# Fitting a minibinder to a PepSY domain-containing protein

An arginine projects from a β-strand of this bacterial PepSY domain-containing protein, offering both a charged tip for polar partners and a long stem to pack against. Our binder is a helical protein of 69 residues. All structures and effects on binding here are computed, and none has been tested experimentally.

Target: MRILCMFSVFLVLLTNVAKADDRPFTSDNTQAEYLKTLEFSGILLNASVDELIEHFKAQGFSNIQDMPLGLKGRNVSMRNPDAMGSSVTIMDVPSTGVRNATIGLRSASKGKTWKVMPYGSDLQGIVDTLCDGKIEQESSQTEAIHCAEDSGILYIFAHVTDDSGVKYRLNVMATAASMLRVSYSHN

Starting binder: MSEKELIEFLEKIVEDMNEKEFRKVMKELDKEHEEMEENEDYDYEDYEDLIRVMDDLFATYNAKEAKED

A model of the two together, with the target as the first chain:
């Protein structure tokens, strides 16, 4: 609790810029299909809420929260104590059609780059497919799809609209050694 | 602070947060996390709180980006 208060104050001090432009979307049905069918660590990111819960339960995760979000929405939180507190968070908002899934995976390996971590080949496959293998040294907010590496942290951002107008967002932050975060959403 | 209270607080914070600010905050929290792991004198509750804040911030920011556009 004490560290939460410290980081809350720190977060407020860091938010000193007026709202900036959102990252644009690209209309690309091939890349949208890739994102819609993307699996990460044996999980389909676009799976239903109940499919994600069942899948992660099979991997040793357990629900710590499964709370209503509005009338028919859900906010689900899962953790796996046997995997260093790895986490899954799912937000489902049927009234708007928004669904987000966020996966936090931990590794005991320190001092290594994202490339040699257990999920490094999965991440490289995403970079190869979405960014043609190109990793830049600084992120850009003007590109719908962008792969960057800064101080050993891999960032992937992808904003894609399919022919039906469905929006897909992928956000990856893979830090050196111990923390991998993947967020996937569609509307 | 409960998980619900933390998420509600983070929702207010991320509302005006752009991608550059988000990356900066996450990078700084990641530095704190790595420093804590290197220092075996850390408070276990503070360690778990940091991980929870990082996970919730990441999820909340991306959920905000997914909503209404």

That arginine is the target's R181. Each round mutates the best binder so far, called the parent, and is compared with it.

## Round 1: F58M

F58M scores below the parent. The binder's F58, on helix 3, lies against target T102, N171, M173, R181, V182 and S183. The methionine variant has no reliable pose, so we can only infer that a flexible chain fills this broad patch less well than a ring.

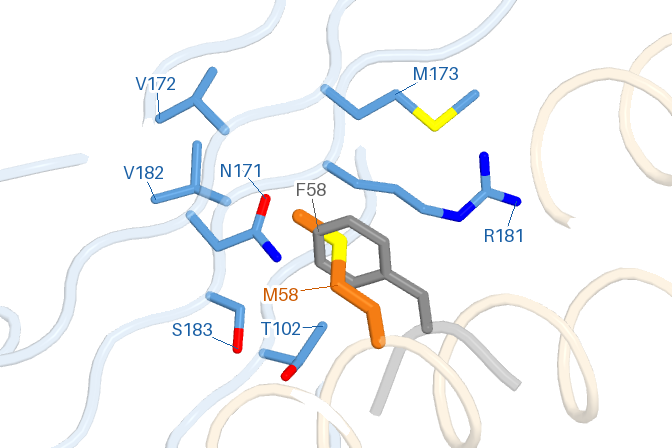
F58M beside target T102, N171, M173, R181 and S183, with the old side chain gray, the new one orange and target residues blue. Throughout, dashed lines are the polar contacts of just the one model drawn; the description keeps to bonds found in a majority of the models.

## Round 2: Y61K

With Y61K, predicted affinity is far lower. The binder's Y61, also on helix 3, only grazes target N171, and the lysine variant cannot be placed with confidence. So slight a contact does not explain the loss.

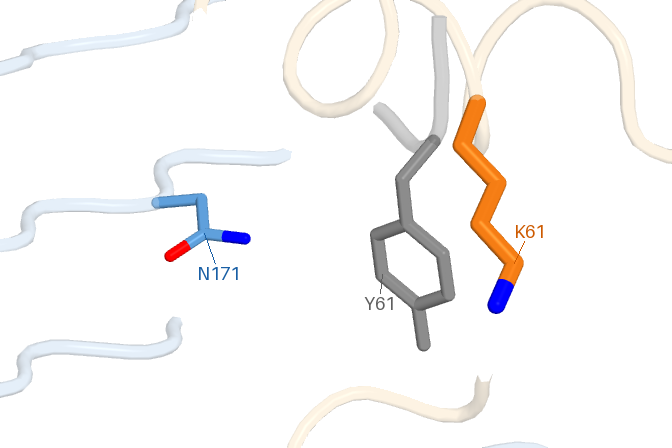
Y61K near target N171, with the variant laid onto the parent's pose.

## Round 3: H33L and F58L

H33L with F58L scores about level with the parent, which stays. On helix 2, leucine touches target M179 as histidine did. Binder L58 retains target N171, R181 and S183 but lets go of T102, M173 and V182. The pose shifts, and new salt bridges, from binder E37 to target R106 and binder E48 to target R79, may compensate.

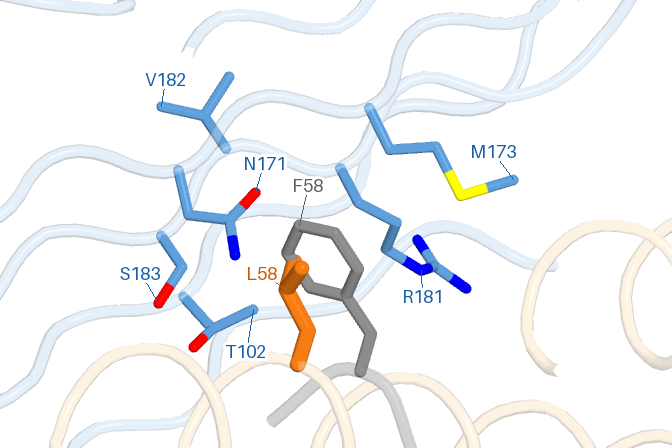
F58L with target T102, N171, M173, R181, V182 and S183.

## Round 4: V25K

V25K is predicted to be harmless, but is not adopted. The helix 2 valine has no steady target contact, whereas lysine packs against target V12 and L13 and hydrogen-bonds to V12 and T15. Added contacts need not improve a prediction.

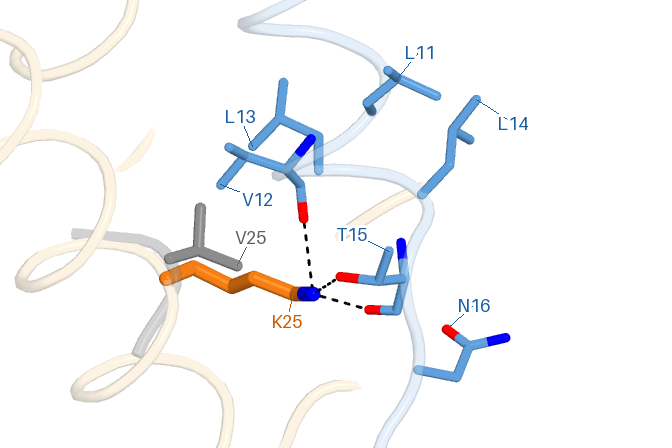
V25K beside target V12, L13 and T15.

## Round 5: F9W, E19N, E37S and A66E

Together, F9W, E19N, E37S and A66E come out far behind in the prediction, with no dependable pose. In the parent, binder E19 pairs with target R23 and E37 contacts target K110, while F9 and A66 make little or no contact. Removing the two helix 2 glutamates may hurt, but blame cannot be assigned.

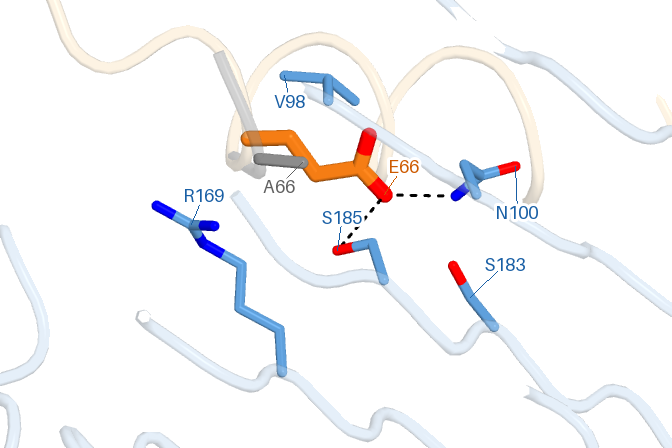
A66E near target V98, R169 and S185.

## Round 6: M54Q

M54Q is superior by the score and becomes the parent. Both side chains pack against target R181 from helix 3, but glutamine's amide plausibly suits a charged neighbor better. Elsewhere, binder E3 gains a salt bridge to target R79, Y47 meets target M84, and D30 moves from target T175 to I153.

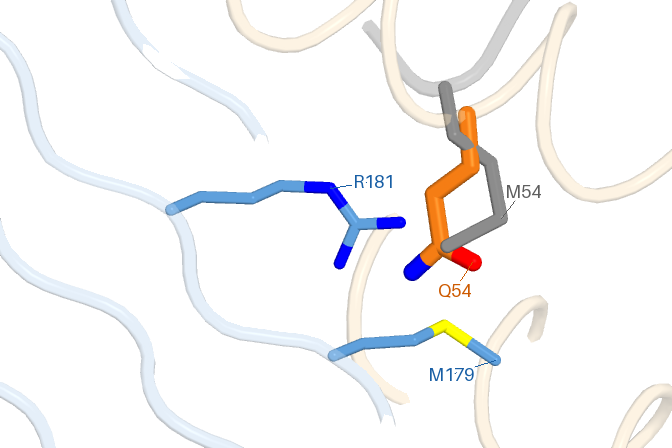
M54Q beside target M179 and R181.

## Round 7: H33E

H33E is predicted to be very harmful. The binder's H33 has no steady contact in this parent, and glutamate adds a salt bridge to target R106. However, helix 2 loses packing against target M173, F157 and I153, suggesting that the new charge pair comes at the expense of the wider fit.

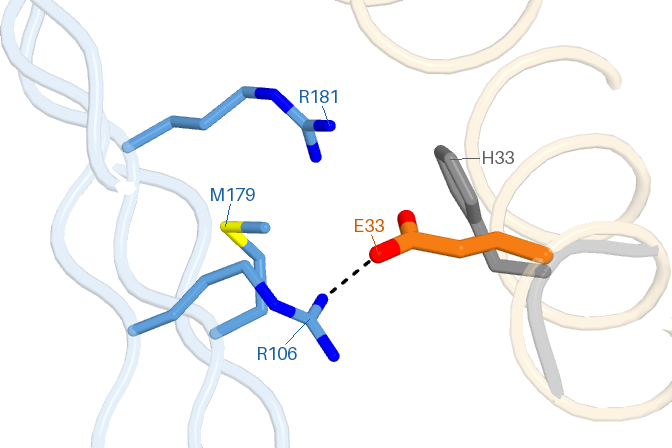
H33E with target R106, M179 and R181, the old binder laid onto the new pose.

## Round 8: R23M

Predicted affinity is higher with R23M, and it is carried forward. The binder's arginine, on helix 2, hydrogen-bonds to target S139 but sits near the target's own R23, a like charge. Methionine removes that pairing and packs against target Y155, F157 and M173. Less repulsion and better hydrophobic contact probably outweigh the salt bridges lost by binder E37 and E65.

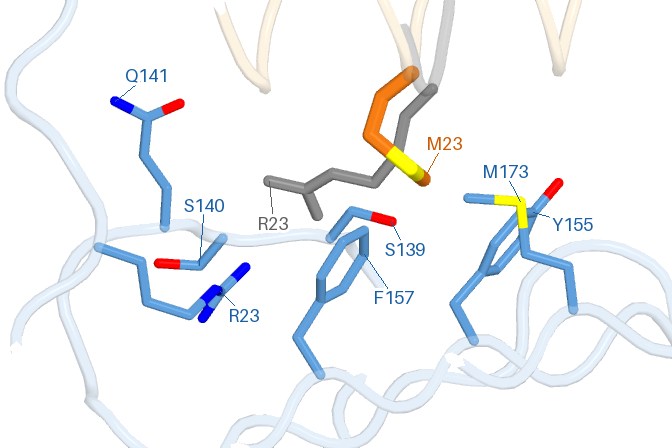
R23M among target R23, S139, Y155, F157 and M173.

## Round 9: M26Y, K27R, R52Y and D55H

The combination of M26Y, K27R, R52Y and D55H comes out ahead in the prediction, and all are kept. On helix 2, Y26 preserves packing on target M173 and adds a hydrogen bond to R181, while binder R27 maintains the salt bridge to target D150.

On helix 3, Y52 lies against target R79 and G85, replacing an arginine that scarcely reached the like-charged R79. Binder H55 gives up aspartate's salt bridge to target R181, instead packing on S87, T102 and R181 and hydrogen-bonding to T89. Rings with polar groups seem suited to this mixed surface, though no single mutation can be credited.

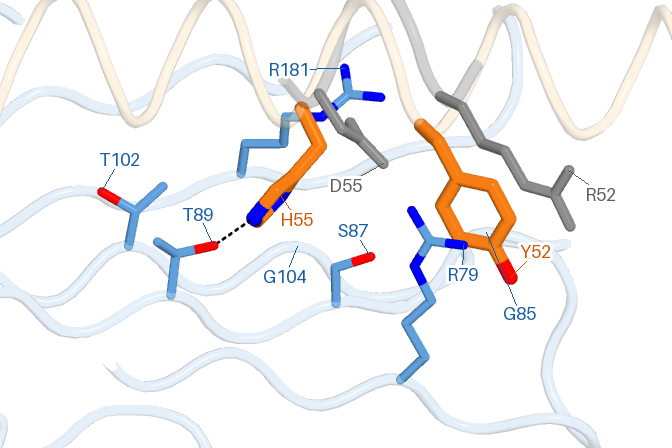
D55H and R52Y with target R79, G85, S87, T89, T102 and R181.

## Round 10: D43E and E65M

D43E with E65M scores above the parent and replaces it. Binder loop residue 43 loses its salt bridge to target R2. On helix 3, M65 packs against target R169, presumably along its stem, where glutamate made a backbone hydrogen bond. Binder E3 also settles against target I64, Q65 and S77. Either mutation could be responsible for the gain.

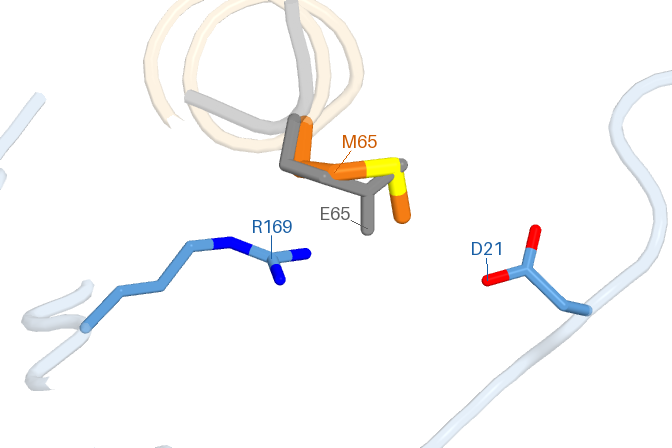
E65M near target D21 and R169.

## Round 11: R27Q and F58Y

R27Q with F58Y is inferior by the score. Binder Q27 loses the salt bridge to target D150, and the binder adopts a different pose, with Y58 hydrogen-bonded to target Q65 and S77, away from the phenylalanine's patch. The added hydroxyl may fit that patch poorly, but the lost charge could matter too.

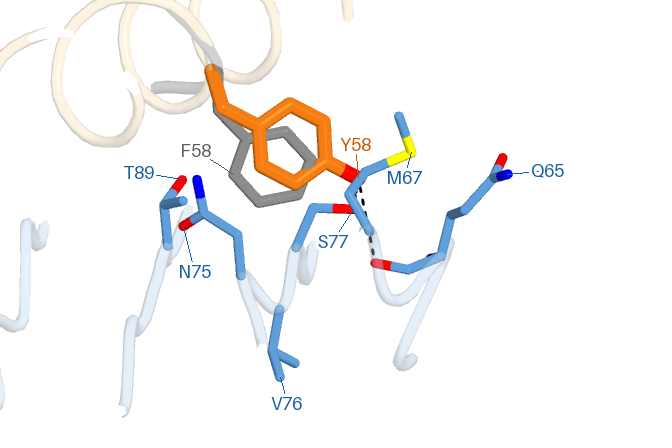
F58Y with target Q65, M67, S77 and T89, the old binder laid onto the new pose.

## Round 12: L6M

L6M leaves predicted affinity essentially unchanged, so the parent stands. The helix 1 leucine has no steady contact, while methionine touches the target's M6, apparently too peripheral an interaction to matter.

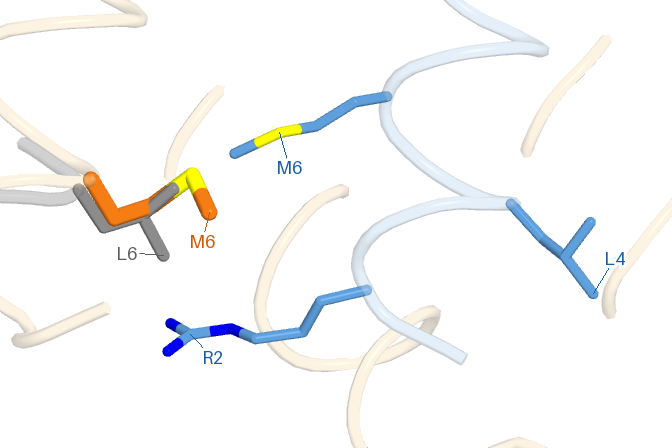
L6M near target R2, L4 and M6.

## Round 13: K12H

K12H is neutral in the prediction and is not kept. Neither side chain holds a contact with the target from helix 1. Elsewhere, binder E21 and Y26 gain packing while E37 releases target K110, perhaps an even trade.

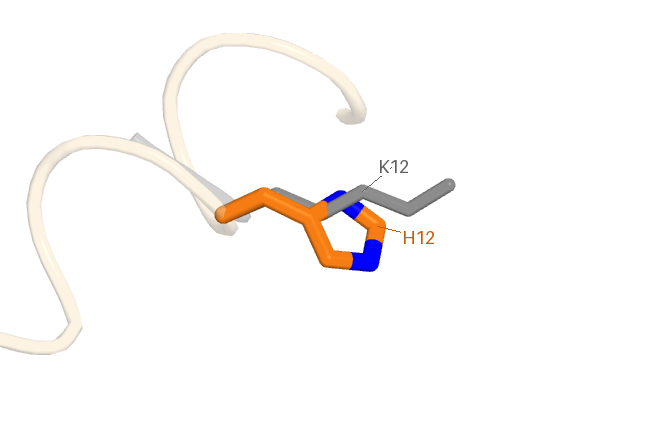
K12H, with no target residue close enough to draw.

## Round 14: D30N, D49E, A59I and Y61F

The set D30N, D49E, A59I and Y61F scores far below the parent. Binder N30 loses aspartate's hydrogen bond to target T175, and E49 trades a salt bridge with target R2 for a hydrogen bond to its backbone. Binder I59 touches target T89 and T102 as alanine did, and position 61 remains without steady contact. Binder E3 also loses target I64, Q65 and S77. Weaker polar anchoring may contribute, but the causes cannot be separated.

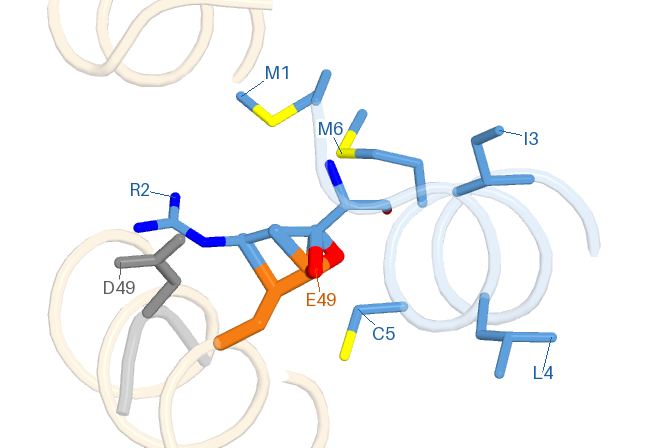
D49E beside target R2 and C5.

## Round 15: E19I and Y52Q

Predicted affinity is much lower with E19I and Y52Q. Binder I19 packs on target Q141 and Y155 but forfeits the salt bridge to target R23. Binder Q52 hydrogen-bonds to target R79 and S87 but leaves G85, and binder E3 again loses target I64, Q65 and S77. The new contacts apparently fail to replace the old, though neither mutation is isolated.

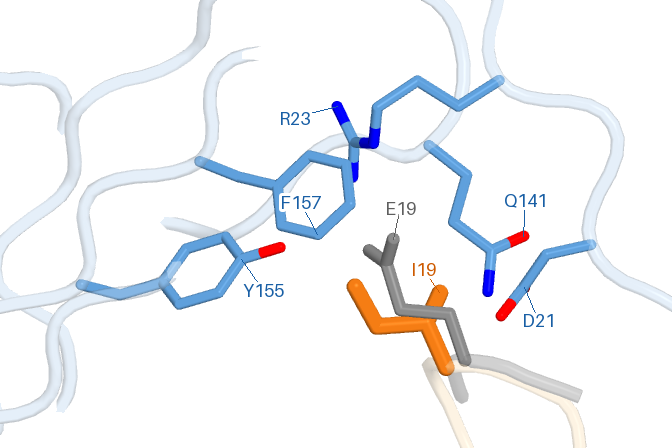
E19I with target R23, Q141, Y155 and F157.

## What this target wants

The best design comes from round 10 and carries R23M, M26Y, K27R, D43E, R52Y, M54Q, D55H and E65M. It scores far above the start, with a confidently predicted interface.

Final binder: MSEKELIEFLEKIVEDMNEKEFMKVYRELDKEHEEMEENEDYEYEDYEDLIYVQHDLFATYNAKMAKED

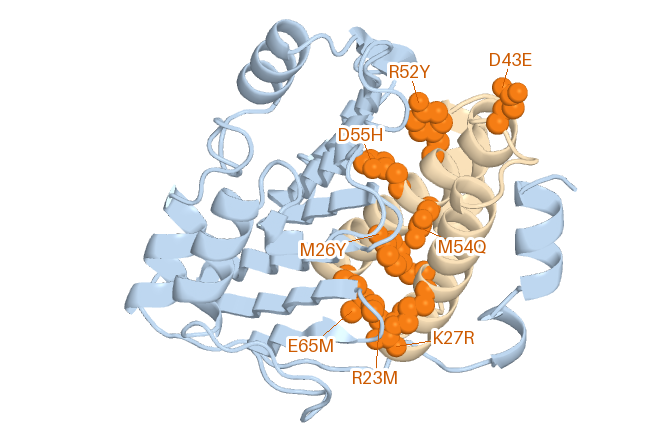
The final complex, with the target pale blue, the binder pale orange and side chains that differ from the start as orange spheres.

The predictions favor helices 2 and 3 laid across the target's strands. At the center, binder F58 covers the patch around target M173 and R181, with leucine tolerated in one paired change. Single mutations support a polar glutamine at binder position 54, beside target R181, and a hydrophobic methionine at 23, against target Y155 and F157.

With less certainty, since they changed in groups, the predictions favor polar rings at binder positions 26, 52 and 55, and methionine at 65. They also support keeping the charge pairs of binder E19 with target R23, R27 with target D150 and D49 with target R2, along with binder E3's hold near target S77.

They argue against arginine at binder position 23, glutamate at 33, methionine at 58 and lysine at 61, and against buying a new contact at the cost of the surrounding fit.